Side-chain replacements in a nanobody against a helix-turn-helix protein

Target, a helix-turn-helix protein from Paenibacillaceae: MKKWDDFINEMEPERRKEAQIIQAKARMVSELIHIRETLGWTQQQLADAAGMKQPAIARFEGGTTAPSIETIIRIALALNVQIRFVGSTAGLEEAASFEEEVFV

Starting binder, a nanobody (VHH): QVQLVESGGGLVQAGGTLKLSCAASGSTSSIFSMAWYRQAPGKQRELVASILSNGITVYADSVKGRFTISKDNAENTLYLRMNSLKPEDTAVYYCKATIMRGGESYDYWGQGTQVTVSS

The site on the target comprises helix residues His34, Ile35, Thr38, Leu39, Gln45, Asp48, Ala78 and Leu79, and loop residues Gly40, Trp41, Asn80, Val81 and Glu99. Numbering is sequential along each chain, with no antibody scheme applied. All structures and binding outcomes here are computational estimates, and none has been measured.

Each variant is built from the best design so far and compared with it, beginning with the starting nanobody, which cannot be placed reliably on the target. Replacements are always in the binder.

Does the Tyr59Gln + Lys96Ile variant lose affinity for the target?

Prediction: Yes, affinity is lost, and the starting design stays. The variant gives up an aromatic ring in CDR2 and a positive charge in CDR3. Neither design has a dependable binding position, so contacts cannot explain the decline.

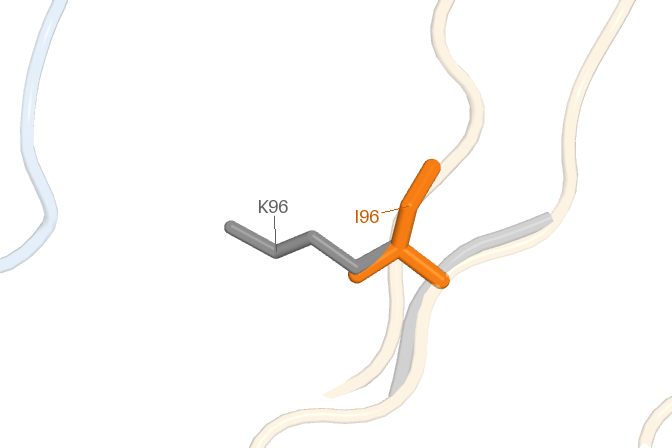
Lys96Ile, with the old binder laid onto the new pose and no target residue near enough to draw; close-ups show old side chains in gray, new ones in orange and target residues in blue. Each close-up shows one of several predicted models, with close polar atoms joined by dashes; the description keeps to bonds found in a majority of the models.

Does Phe32His improve binding to the target?

Prediction: Yes, greatly, and this becomes the best design so far. The binder now settles into a defined position, with His32 in CDR1 resting against the target's Leu39 and hydrogen bonding to the backbone of Leu79 and Asn80. Histidine keeps a flat ring but adds nitrogens, which probably suit this mix of nonpolar surface and exposed backbone.

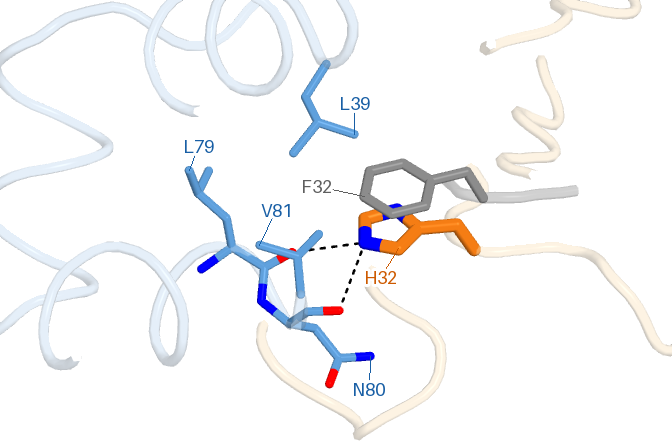
Phe32His beside target residues Leu39, Leu79, Asn80 and Val81.

Is Ile56Phe + Ser105Asp expected to increase the affinity of the binder for the target?

Prediction: No; a large decrease is expected, and neither replacement is kept. Previously Ile56 in CDR2 lay against the target's Ala78, and Ser105 in CDR3 grazed its His34 and Thr38. The variant has no reliable placement. The bulkier ring, the new negative charge or both could be responsible.

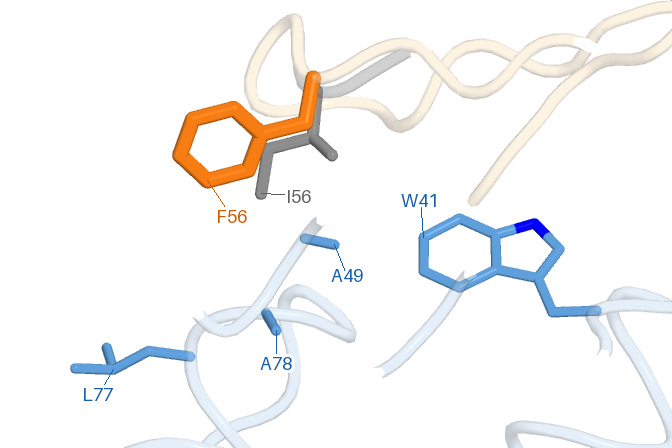
Ile56Phe, laid onto the earlier design's pose, near target residues Trp41, Ala49, Leu77 and Ala78.

Does the Ser50Asn + Asn54Arg variant lose affinity for the target?

Prediction: Yes, a great deal, and it is dropped. In CDR2, Ser50 contacted and hydrogen bonded to the target's Trp41, while Asn54 did the same with its Asn80. With both enlarged, the binder finds no convincing position, suggesting that at least one of these bonds depends on a short side chain.

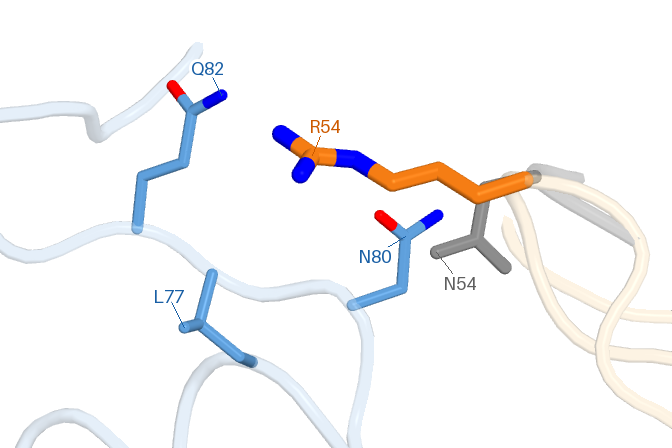
Asn54Arg, laid onto the earlier design's pose, near target residues Leu77, Asn80 and Gln82.

Does Ser105Gly + Asp107Tyr improve binding to the target?

Prediction: No, it makes binding much worse, so Phe32His remains the only retained replacement. Both original CDR3 residues brushed the target's Thr38, and Ser105 also reached its His34. Neither new residue holds a lasting contact, and the binder shifts. Glycine may loosen the loop, but such faint lost contacts hardly explain so large a decline.

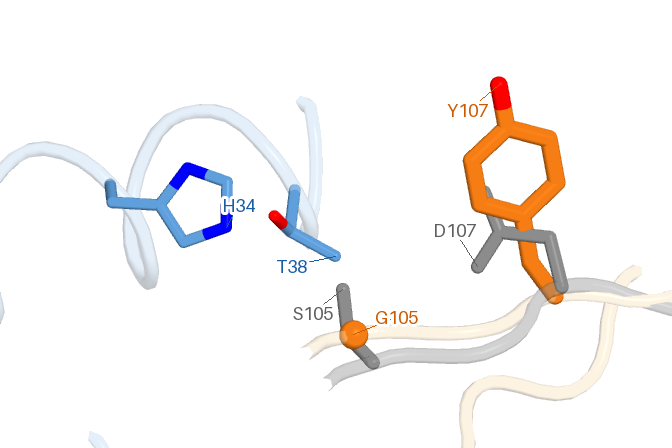
Ser105Gly + Asp107Tyr with target residues His34 and Thr38.

Is Val58Ser + Gly102Met expected to increase affinity for the target?

Prediction: No; a steep decrease is expected, and the variant is discarded. Val58 in CDR2 sat against the target's Trp41 and Gln45; serine still touches Trp41 and hydrogen bonds to Gln45. Position 102 in CDR3 has no consistent contact before or after. The binder even gains a salt bridge from Lys64 to the target's Asp48, and contacts from Met100 to its Thr38 and Leu39. The contacts leave the loss unexplained, though valine's nonpolar bulk or glycine's flexibility may matter.

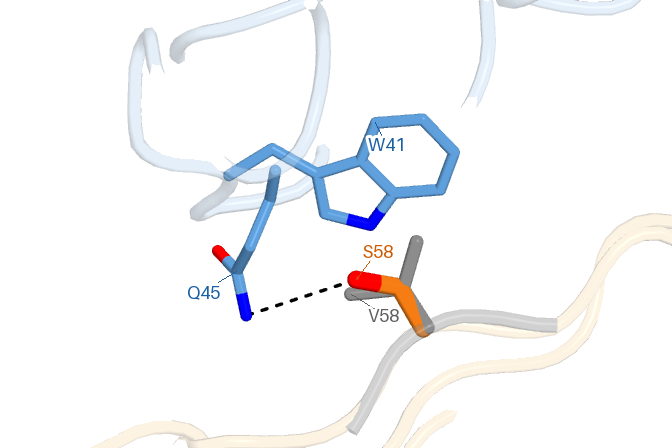
Val58Ser beside target residues Trp41 and Gln45.

Does the Ser53Gln + Ser105His variant lose affinity for the target?

Prediction: No, it gains affinity, and both replacements are carried forward. In CDR2, Gln53 gives up serine's hydrogen bond to the target's Asn80 and only skims it. In CDR3, where Ser105 made glancing contact, His105 lies along the target's His34, Ile35 and Thr38 and hydrogen bonds to His34 and Thr38. The binder's Met100 also reaches target Leu39. A polar ring plausibly suits this partly polar helix face, although this variant cannot separate the two replacements.

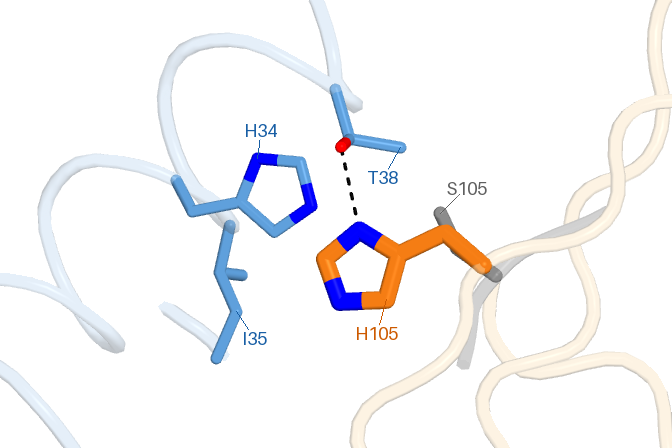
Ser105His with target residues His34, Ile35 and Thr38.

Does Ser33Asn improve binding to the target?

Prediction: No, it makes binding worse, and serine stays. Ser33 in CDR1 only brushed the target's Leu39. Asparagine presses against it, but the binder's His32 and Met100 both lose their contact with that leucine. The larger side chain seems to crowd out its neighbors.

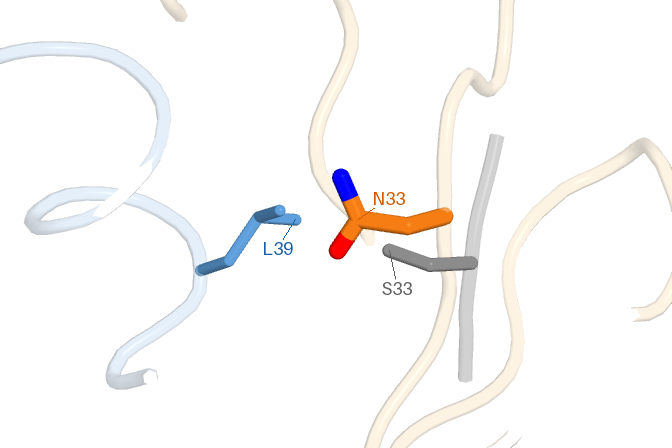
Ser33Asn beside target residue Leu39.

Is His32Leu + Ile56Tyr expected to increase the affinity of the binder?

Prediction: No; a decrease is expected, and the pair is set aside. Leu32 touches the target's Val81 instead of Leu39 and cannot make histidine's hydrogen bonds to the Leu79 and Asn80 backbone. Tyr56 trades the target's Ala78 for Trp41 and Ala49, bonding to the Ala49 backbone. Meanwhile the binder's Ser50 loses its snug fit against target Trp41, and its Leu52 and Asn54 lose a contact and a hydrogen bond, respectively, with target Asn80. These losses apparently outweigh the gains.

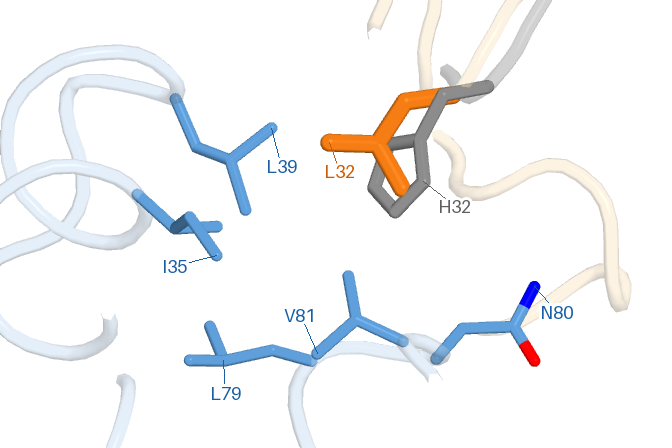
His32Leu among target residues Ile35, Leu39, Leu79, Asn80 and Val81.

Does the Ser33Ala + Ile56Thr variant lose affinity for the target?

Prediction: No, it gains affinity and becomes the best design so far. Ala33, like serine, just grazes the target's Leu39. Thr56 lightly touches its Trp41 and Ala78, where isoleucine leaned on Ala78. The binder's His32 now rests against target Asn80, giving up the bond to that residue's backbone and the contact with Leu39. The contacts show no obvious source for the gain; smaller side chains may let the binder seat more comfortably.

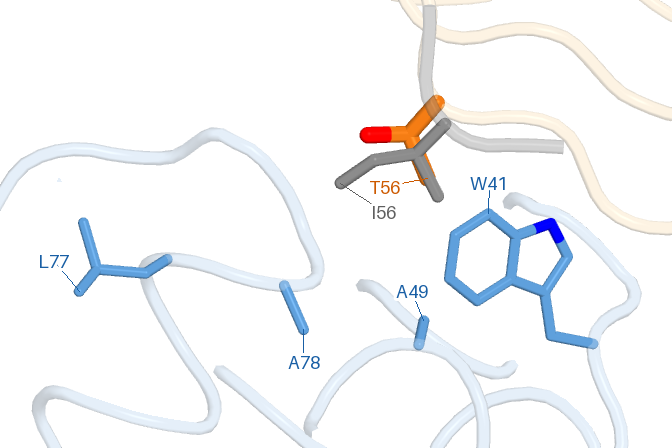
Ile56Thr near target residues Trp41, Ala49, Leu77 and Ala78.

Does Gln53Ser + Asp107Asn improve binding to the target?

Prediction: No, it's roughly neutral, and neither is adopted. Ser53 recovers its hydrogen bond to the target's Asn80, while Asn107 skims its Thr38 much as aspartate did. The restored bond brings no evident benefit, perhaps because water could satisfy the same groups.

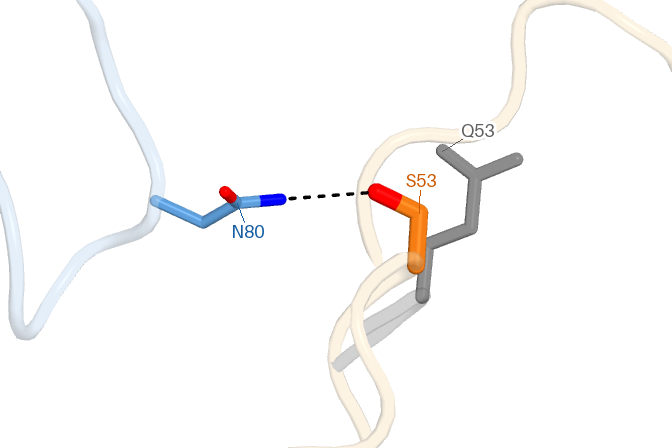
Gln53Ser beside target residue Asn80.

Is Gln53Ser + Met100Phe expected to increase affinity for the target?

Prediction: No; little change is expected, and the best design so far stands. Ser53 again bonds to the target's Asn80. In CDR3, Phe100 keeps methionine's contacts with the target's Ile35 and Leu39 and adds Thr38, but the binder's His105 loses its hydrogen bond to target His34. This nonpolar patch appears to accept either hydrophobic side chain.

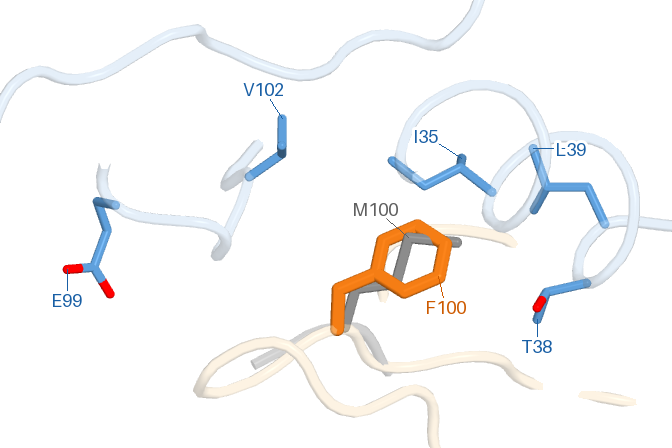
Met100Phe among target residues Ile35, Thr38, Leu39, Glu99 and Val102.

Does the Ala33Tyr + Thr98Leu variant lose affinity for the target?

Prediction: Yes, heavily, and it is not retained. Both positions go from slight to close contact: Tyr33 lies against the target's Leu39 and bonds to its backbone, and Leu98 in CDR3 meets target Thr38. However, the binder's framework Tyr37 loses its own bond to that backbone, and its Met100 and Ser50 no longer fit against target Leu39 and Trp41, respectively. This resembles the crowding inferred for Asn33, though Leu98 may contribute.

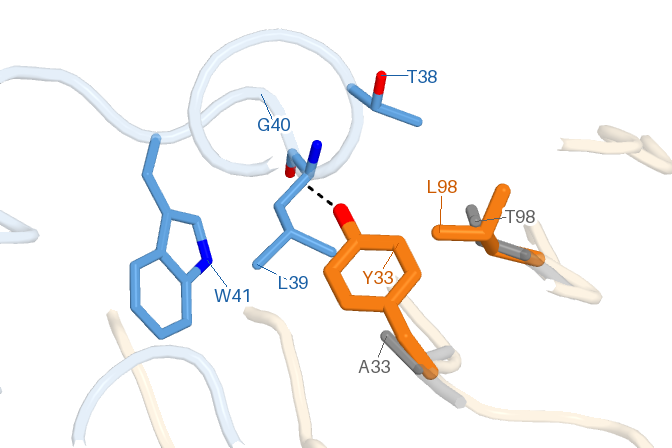
Ala33Tyr + Thr98Leu with target residues Thr38, Leu39, Gly40 and Trp41.

Does Ser50Asp + Leu52Ala improve binding to the target?

Prediction: No, it makes binding far worse, and both are rejected. Ser50 bonded to the target's Trp41, and Leu52 in CDR2 nestled among its Leu39, Trp41 and Leu79. The variant can no longer be positioned with confidence. Shrinking the leucine probably leaves a gap, and a charge beside this hydrophobic cluster may add to the cost.

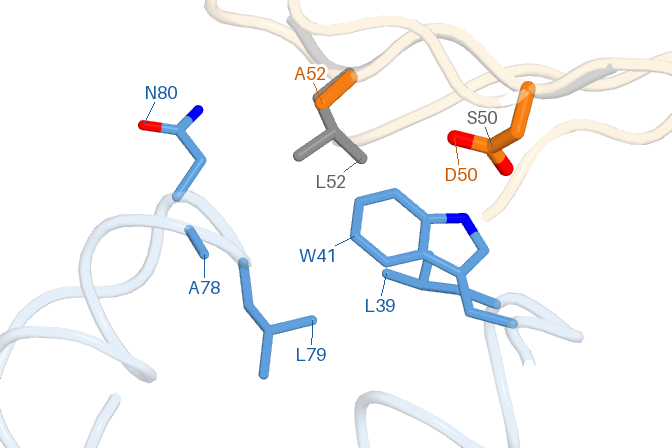
Ser50Asp + Leu52Ala, laid onto the earlier design's pose, near target residues Leu39, Trp41, Ala78, Leu79 and Asn80.

Is Leu52Ala + Asp107Ser expected to increase the affinity of the binder?

Prediction: No; a large decrease is expected, and nothing is carried forward. Ala52 touches the target's Asn80 in place of Leu39, Trp41 and Leu79, while position 107 still grazes its Thr38. The binder's Asn54 switches its hydrogen bond from target Asn80 to the Leu77 backbone, and its Thr98 picks up target Leu39. Both variants containing Ala52 fare poorly, which points to the missing leucine without isolating it.

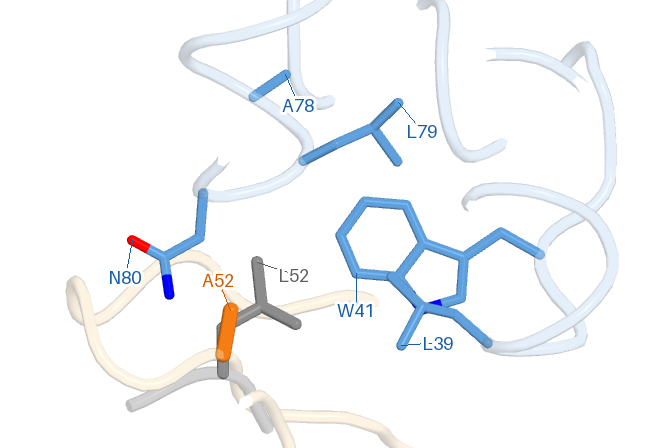
Leu52Ala near target residues Leu39, Trp41, Ala78, Leu79 and Asn80.

Does the Asp107Asn variant lose affinity for the target?

Prediction: No, affinity is about preserved, and Asp107 stays. Either side chain only brushes the target's Thr38, and a new contact between the binder's Thr98 and target Leu39 makes little difference, so the charge seems dispensable. Gln53Ser + Asp107Asn was also neutral, suggesting that position 53 matters little and that His105 supplied the gain from Ser53Gln + Ser105His.

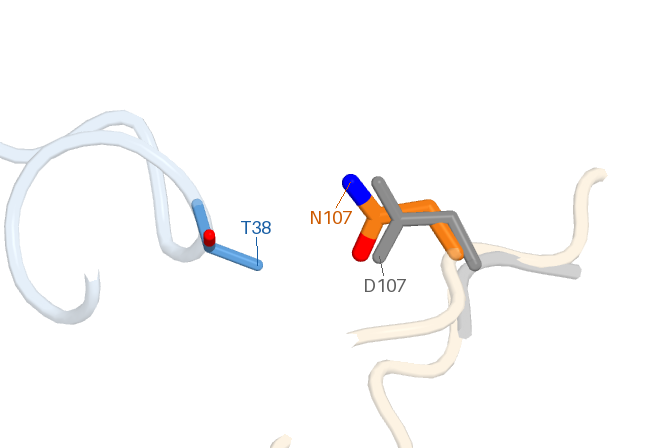
Asp107Asn beside target residue Thr38.

The best design overall carries Phe32His + Ser33Ala + Ser53Gln + Ile56Thr + Ser105His. It has a confidently modelled interface and is predicted to bind far better than the starting nanobody.

Final binder: QVQLVESGGGLVQAGGTLKLSCAASGSTSSIHAMAWYRQAPGKQRELVASILQNGTTVYADSVKGRFTISKDNAENTLYLRMNSLKPEDTAVYYCKATIMRGGEHYDYWGQGTQVTVSS

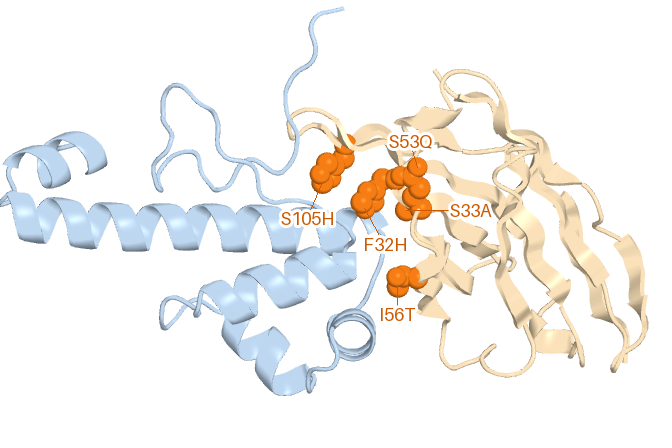
The whole final complex, with the target in pale blue, the binder in pale orange and side chains that differ from the start as orange spheres.

The predictions favor a binder that covers the target's hydrophobic residues and hydrogen bonds around them. The binder's Leu52 fits against target Leu39, Trp41 and Leu79, its Val58 against Trp41 and Gln45, and methionine or phenylalanine at 100 against Ile35 and Leu39. Polar rings are favored at binder position 32, where histidine bonds to the target's Leu79 backbone, and at 105, where it bonds to His34 and Thr38.

Short polar side chains, the binder's Ser50 and Asn54, serve the target's Trp41 and Asn80. Its Tyr37 and Lys96 bond to the target backbone at Leu39 and Thr38, while its own backbone at Tyr59 and Gly102 bonds to target Gln45 and Glu99.

The predictions also favor small residues at binder positions 33 and 56, and tolerate serine or glutamine at 53 and aspartate or asparagine at 107. They argue against enlarging position 33 and, on the less direct evidence of paired replacements, against aromatic rings at 56, shrinking Leu52, or adding bulk or charge at 50 and 54. Added contacts are no guarantee of better predicted binding, especially when they displace existing ones.